The most distinctive residue at this site was a cysteine, set in a target helix beside a largely hydrophobic strand. The target was a cytidylyltransferase domain-containing protein from Xanthomonas, possibly just one domain of it, and the binder was an 88-residue minibinder. No experiment was run: all structures and outcomes were computational predictions, not measurements.

Target: MTYSIIIPARRDSSRLPGKPLIALGGVPMIVRTYQQCAKAAPADHILVATDCEVIQRTCEQAGIRTLMTSSDCLTGTDRVAEVARQLDVDT

Starting binder: DENEYIRITARVTIEPLPNGTYLVTAKMSYTYNDSDEIRIPSEEEESDLKIEIPDPLTFEVIILAKKDDDSIFDIFRKLFKAFLNIFQ

Co-folded model of the target and the binder:
């Protein structure tokens, strides 16, 4: 596998539901984002990287691959770097 | 090894318009081993689908690939075209 599509999704403690879970037309935004990525790439190249169990559960219920990342990730770069170490792209 | 990958970051904004439609804007950046380089044109398109989004929504999609993988730009183009129809 020579590339990965990573959808970072963070917990948003100031709103319920958080921004990734806001449903538009009945579909959570994180799921809509995945659906567009799946039009461009096979599902096994795509994953959601999140620090939030609710986001992870929502994605997995929709059949989306997820990876839990540390809540201590300070930037999207940190989260992507953590994902890269866990995927074969970084080898 | 950080020297073996490139990253394209798409920052997508979805804005409500006064007529009840929405505007999708994608701002793209390209980084090589986390260096900041920005050289990808933005595109935008208005949709006829009416949807209740009280505030603009912004999110990111990241493509991570080994540095010699020319297909990353083809994936990016497909991704951008797909996001123009995110509510269809």
């Amino acid at each position: 596998m020579t590339y990965s599509i990573i959808i970072p999704a963070r917990r948003d403690s100031s709103r319920l539901p958080g921004k990734p879970l806001i449903a538009l037309g009945g579909v959570p935004m994180i799921v809509r984002t995945y659906q567009q990525c799946a039009k461009a790439a096979p599902a096994d190249h795509i994953l959601v990287a999140t620090d939030c169990e609710v986001i992870q559960r929502t994605c997995e219920q929709a059949g989306i691959r997820t990876l839990m990342t540390s809540s201590d990730c300070l930037t999207g770069t940190d989260r992507v770097a953590e994902v890269a170490r866990q995927l074969d792209v970084d080898t | 090894d950080e020297n073996e990958y490139i990253r394209i970051t798409a920052r997508v904004t979805i804005e409500p318009l006064p007529n009840g439609t929405y505007l999708v804007t994608a701002k793209m950046s390209y980084t090589y081993n986390d260096s900041d380089e920005i050289r990808i044109p933005s595109e935008e398109e208005e949709s006829d689908l009416k949807i209740e989004i009280p505030d603009p929504l912004t999110f990111e999609v990241i493509i991570l690939a080994k540095k010699d993988d020319d297909s990353i730009f083809d994936i990016f183009r497909k991704l951008f075209k797909a996001f123009l129809n995110i509510f269809q």

The binder's fourth strand paired with the target's, making backbone hydrogen bonds from binder I62 and L64 to target I6 and S4. The binder's helix lay along target T33, Q36, A40 and that cysteine, C37. Each candidate was a set of binder replacements made on the incumbent, the best design so far, and compared with it.

## Candidate 1

I53->F + K78->D changed a loop residue touching target L24 and a helix residue touching target A40. The pair was likely a setback. Both contacts survived, so they don't explain the result, though aspartate's poor fit in helices may have contributed.

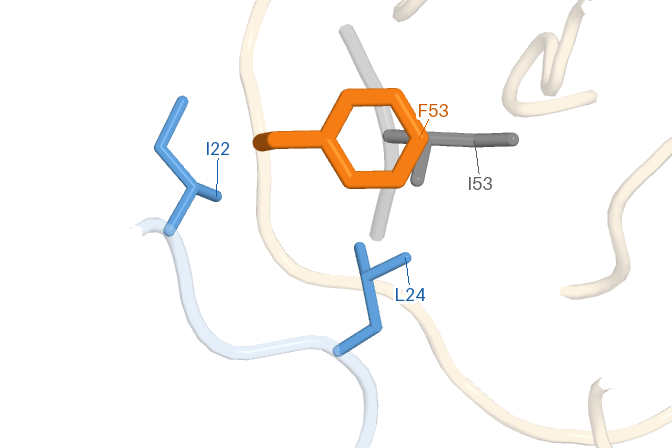
I53->F near target I22 and L24, with the old side chain gray, the new one orange and the target's residues blue. The close-ups each come from a single predicted structure, whose polar contacts are dashed; the discussion ignores those that don't recur across predictions.

## Candidate 2

In R7->Q + I62->V + F83->N, the arginine had grazed target T77 and V80, the isoleucine had touched P8 and V80, and the phenylalanine had covered T33, Q36 and C37. The complex was predicted to form far less readily. The binder moved, its Q7 and N83 made no lasting contact, and its V62 lost target P8. Removing a large hydrophobic ring from the helix interface was a plausible cause.

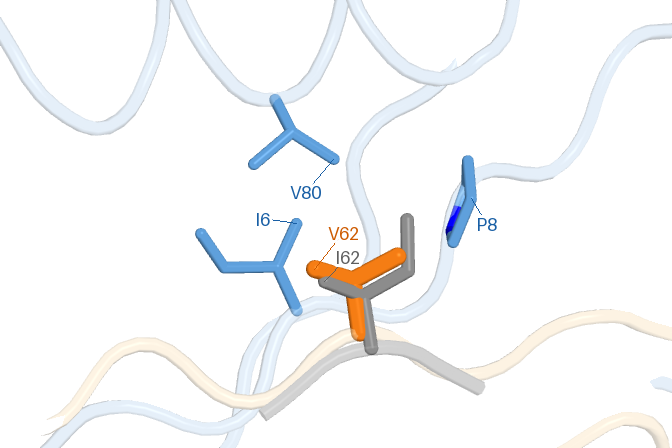
I62->V with target I6, P8 and V80.

## Candidate 3

I51->V + A82->L + F83->E altered the residues against target L24, Q36 and the T33/Q36/C37 patch, respectively. I'd call it a heavy loser for predicted binding. The model couldn't place the binder reliably, leaving no contacts to read. I suspect the cost of burying a charge where the ring had been.

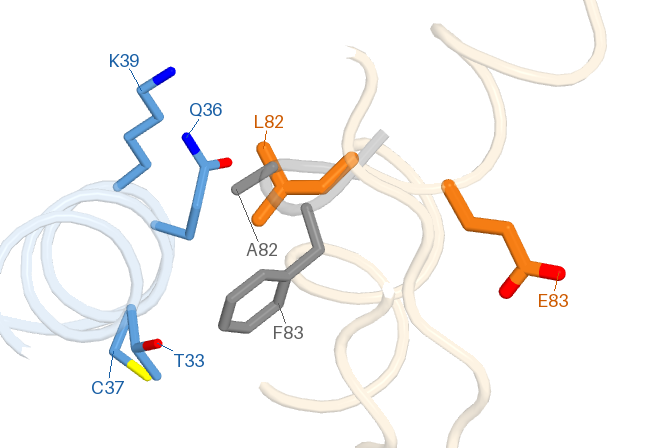
A82->L + F83->E with target T33, Q36, C37 and K39.

## Candidate 4

I63->T + L64->F + F83->E combined the helix glutamate with changes to strand residues that had brushed target S4 and I5 (the isoleucine) and touched I6, V80 and A84 (the leucine). The predicted effect was much weaker binding. Again no dependable arrangement emerged. The shared glutamate was the obvious suspect, though it was never tested alone.

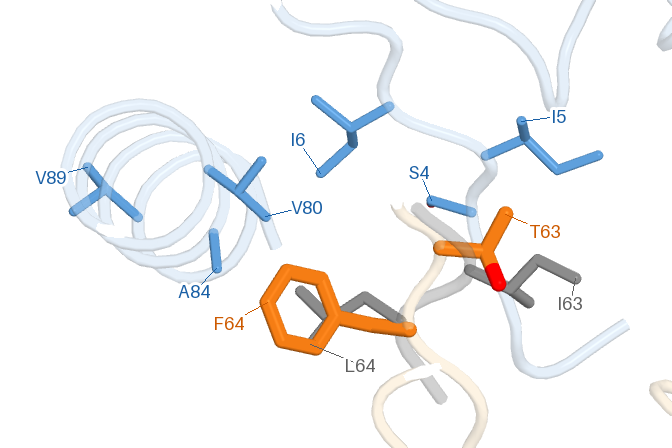
L64->F + I63->T with target S4, I5, I6, V80, A84 and V89.

## Candidate 5

I51->G + I62->Y + K78->W replaced side chains resting on target L24, on P8 and V80, and on A40, respectively. This was likely a step backward. The glycine lost its contact, while the tyrosine added target G76 and T77 and the tryptophan added I5 and C37. But the binder shifted, and its F59, I75 and L79 each lost a partner. The new rings may have gained their contacts at the expense of the existing fit.

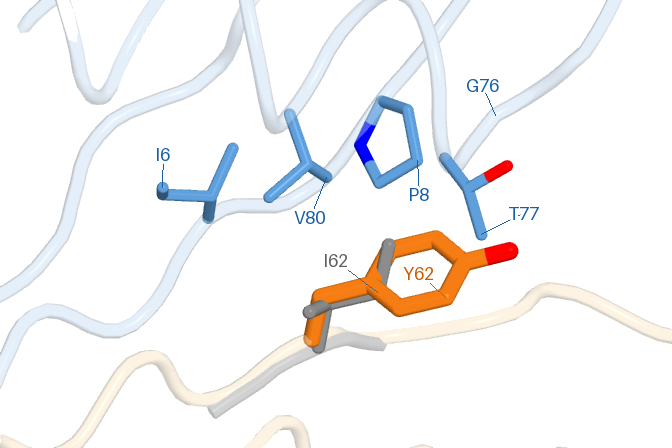
I62->Y with target I6, P8, G76, T77 and V80.

## Candidate 6

A82->V + F87->Y enlarged a helix residue touching target Q36 and a loop residue touching L24 and R32. The modelled complex formed less readily. The valine kept its contact and the tyrosine even added target M29, so the contacts offered no explanation. Valine's lower helix preference or a partly buried hydroxyl could have mattered.

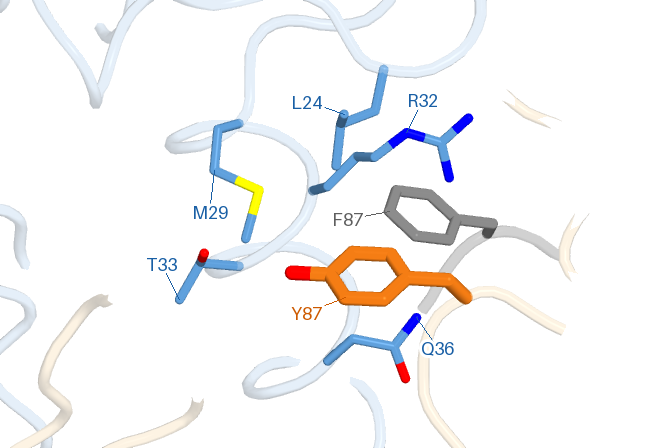
F87->Y with target L24, M29, R32, T33 and Q36.

## Candidate 7

F59->Y + L64->F + L79->F changed residues lying against target M29 and T33, against I6, V80 and A84, and against C37 and A40. I'd call it a loser for predicted binding. The strand pairing slipped: binder F64 hydrogen-bonded to target I6 instead of S4, taking over the role of binder I62. The tyrosine also left target T33, and binder F79 left target A40. The added bulk probably didn't fit the original register.

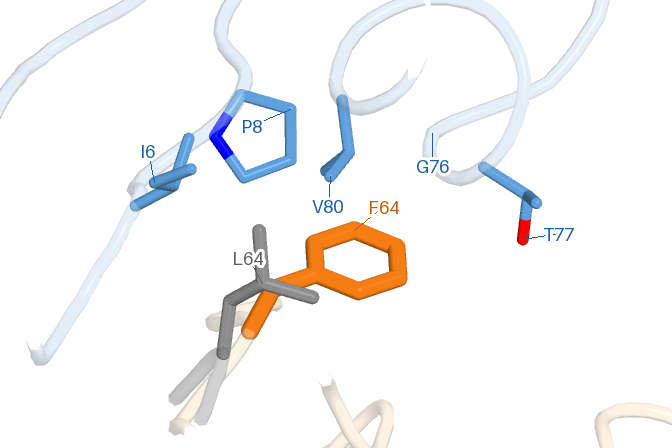
L64->F with target I6, P8, G76, T77 and V80, the old binder overlaid on the new pose.

## Candidate 8

In R7->Q + D69->L + L79->S, the arginine had skimmed target T77 and V80, the aspartate had hydrogen-bonded to T2, and the leucine had touched C37 and A40. The computed result was far weaker binding. The glutamine settled against target V80, but the hydrogen bond vanished and the serine only grazed A40. A small polar residue presumably left the hydrophobic space between the helices underfilled.

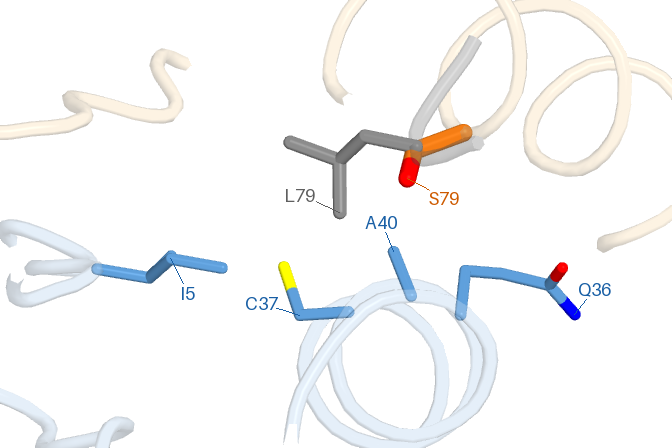
L79->S with target I5, Q36, C37 and A40.

## Candidate 9

V61->E + F83->W changed a strand residue and a helix residue that both touched target C37. This was likely a major setback. The model found no convincing placement. A buried charge, an oversized ring or both could have spoiled the packing around the cysteine.

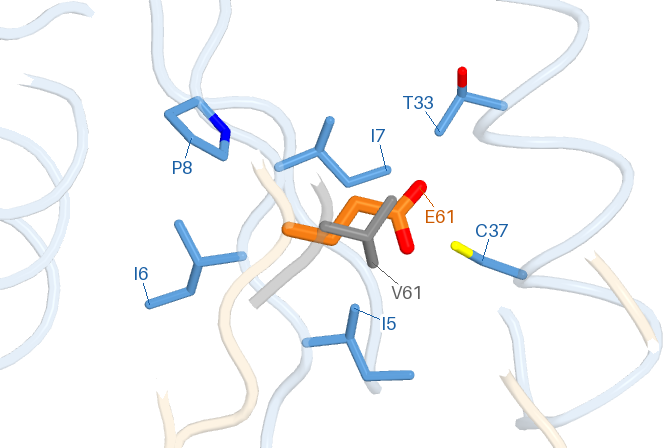
V61->E with target I5, I6, I7, P8, T33 and C37.

## Candidate 10

L64->Y + F87->Y replaced the leucine against target I6, V80 and A84 and the phenylalanine against L24 and R32. The complex was expected to form less readily. Binder Y64 kept its backbone bond but lost target I6, while binder Y87 traded packing against target R32 for a backbone hydrogen bond to it. The tyrosines may have suited these nonpolar contacts less well.

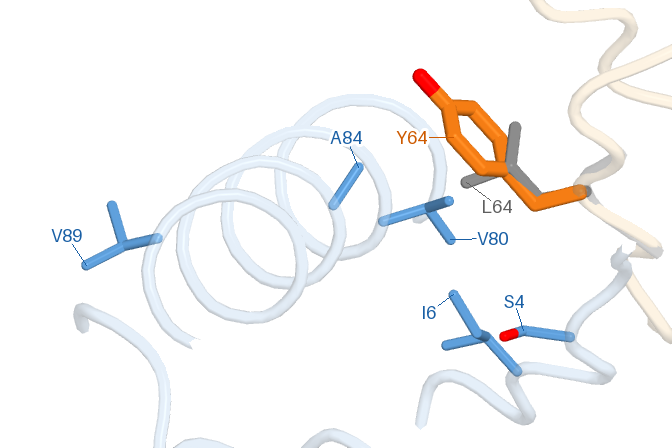
L64->Y with target S4, I6, V80, A84 and V89.

## Candidate 11

I51->K + I62->V + F83->T altered the residues touching target L24, the P8/V80 pair and the T33/Q36/C37 patch. I'd call it a big loser for predicted binding. The valine held its contacts, but the lysine had no regular partner and the threonine only brushed target Q36. The binder shifted, its F59 leaving target T33 for K19 and P20. This fitted the idea that the F83 ring anchored the binder's helix.

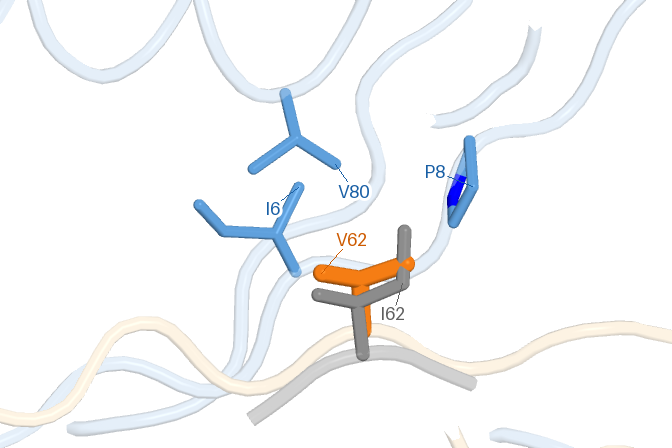
I62->V with target I6, P8 and V80.

## Candidate 12

A65->G + D69->L + F83->D replaced the alanine on target Y3, the aspartate bonded to T2 and the ring over C37. The likely effect was a steep drop in predicted binding. No trustworthy complex appeared. An acid in place of the ring was again suspect, and glycine may also have loosened the strand.

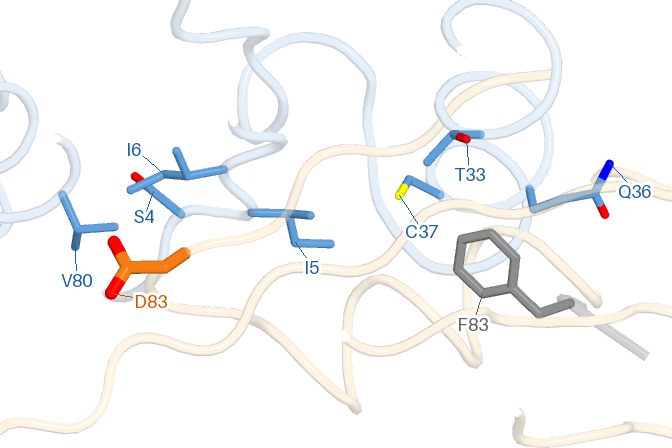
F83->D with target S4, I5, I6, T33, Q36, C37 and V80, the variant overlaid on the earlier design's pose.

## Candidate 13

In E2->N + E60->D + I75->V, the first glutamate had no lasting target contact, the second had grazed target I7 and P8, and the isoleucine had touched Y3 and I5. The set was likely an improvement, and it became the incumbent. Binder D60 rested against target P8, binder V75 kept only target Y3, and the asparagine stayed free. Elsewhere, binder R7 gained target V80 and binder F59 lost target M29. Shorter side chains may have let the surfaces settle together, but no single replacement could be credited.

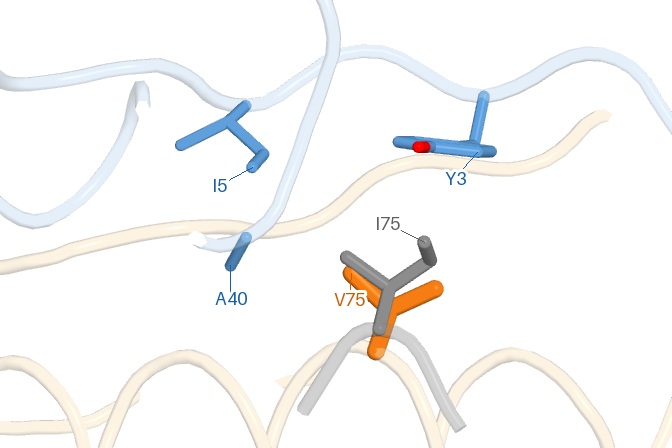
I75->V with target Y3, I5 and A40.

## Candidate 14

Y5->N + L57->Q + L64->Y changed strand residues that, in the new incumbent, touched target A84, M29 and I6, respectively. The complex was predicted to form much less readily. The binder moved: its asparagine lost contact, its glutamine only skimmed target K19, L24 and M29, and its tyrosine exchanged I6 for A84. Small polar groups probably couldn't stand in for the lost hydrophobic surface.

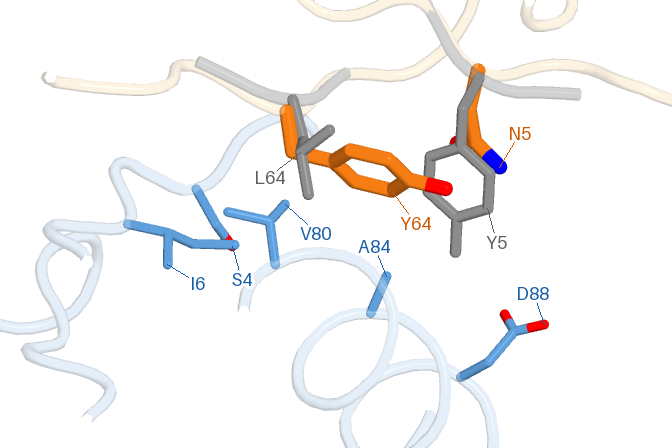
L64->Y + Y5->N with target S4, I6, V80, A84 and D88.

## Candidate 15

Y5->Q + N85->S replaced the tyrosine on target A84 and a helix residue that grazed Q36. I'd call it a severe loser for predicted binding. The glutamine merely brushed target A84 and D88, and the serine stayed marginal near Q36 and K39. Both candidates lacking binder Y5 fared badly, suggesting that its ring supported the interface or the binder's own fold.

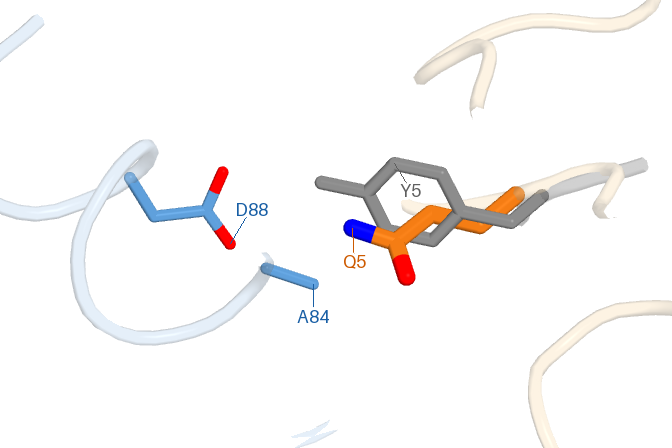
Y5->Q with target A84 and D88.

## Candidate 16

In L57->R + S71->L + I86->F, the leucine had touched target M29, the serine had no consistent partner, and the isoleucine had lain against R32 and Q36, with a backbone bond to R32. The expected effect was far weaker binding. The binder's position became too uncertain to interpret. A charge beside target M29 or crowding near R32 could have been responsible.

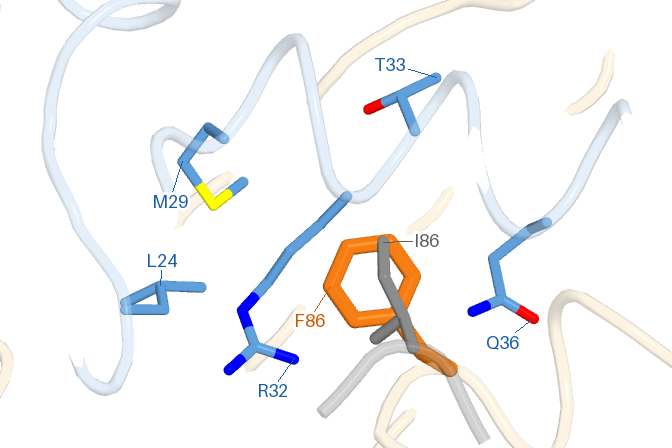
I86->F with target L24, M29, R32, T33 and Q36.

## Candidate 17

D55->E + L64->I changed a loop aspartate, by now without a regular target contact, and the strand leucine against target I6. The pair was likely an improvement and was carried forward as the incumbent. The glutamate just reached target L16, while the isoleucine kept I6 and the S4 backbone bond and added A81. Binder I62 gained target T77, and binder R7 moved from target V80 to D78. Isoleucine favors strands and adds no bulk over leucine, which may have helped, though its effect wasn't isolated.

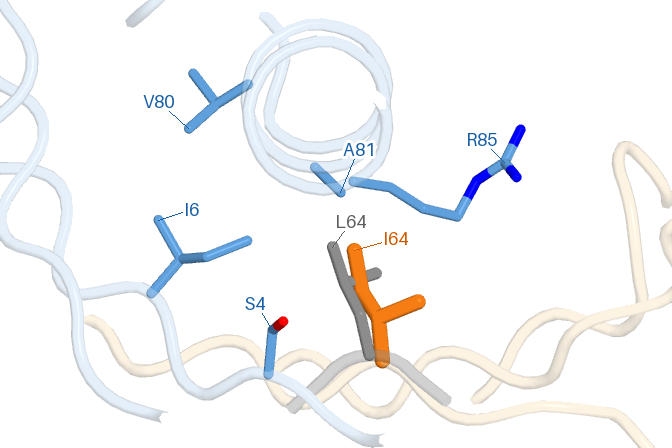
L64->I with target S4, I6, V80, A81 and R85.

## Candidate 18

D36->I + F87->L changed a loop residue with no lasting target contact and the ring spanning target L24, M29 and R32. The modelled complex formed less readily. The isoleucine found no partner and the leucine kept only target L24. Despite some gains elsewhere, binder D60, I64 and L79 each lost a contact. Phenylalanine seemed to fit this patch better than either leucine or tyrosine.

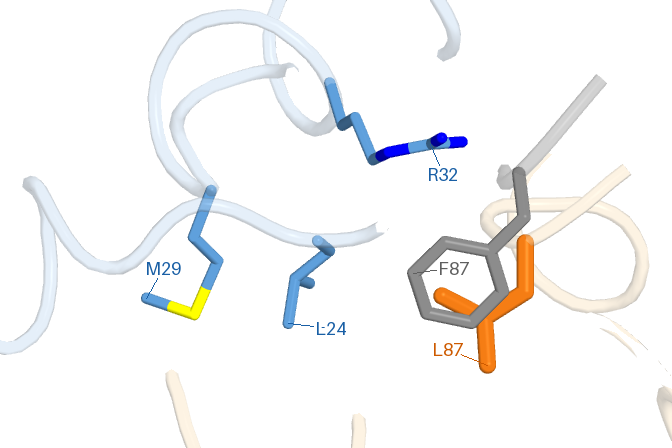
F87->L with target L24, M29 and R32.

## What the predictions favored

The best design was candidate 17, carrying E2->N + D55->E + E60->D + L64->I + I75->V. Its predicted binding was far better than the starting binder's, with a confidently modelled interface.

Final binder: DNNEYIRITARVTIEPLPNGTYLVTAKMSYTYNDSDEIRIPSEEEESDLKIEIPEPLTFDVIIIAKKDDDSIFDVFRKLFKAFLNIFQ

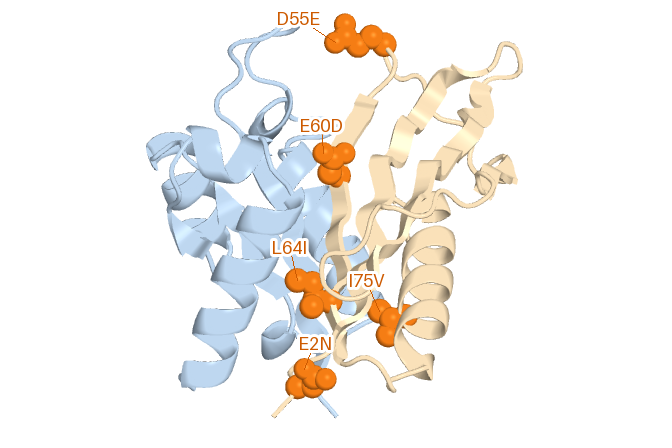
The final complex, with the target pale blue, the binder pale orange and the side chains that differ from the start as orange spheres.

The predictions favored a binder strand paired with target S4 and I6, with branched aliphatic side chains at binder 62 and 64, both isoleucine in the best design. On the helix side, they favored phenylalanine at binder 83 over target T33, Q36 and C37, with leucine at 79 and a compact alanine at 82 beside it.

Around that core, the favored binder kept hydrophobic L57, F59, I86 and F87 against the target's L24, M29, R32 and T33 region, and retained its Y5. Its short D60 and V75 touched target P8 and Y3, and its R7 formed a salt bridge with target D78.

The predictions argued against aromatic rings at binder 62 or 64, polar or charged residues at 57, 61 or 79, and every replacement tried at 5, 83 or 87. Since replacements always came in groups, these were patterns rather than isolated effects, but conservative changes that preserved the strand register and the packing around target C37 fared best.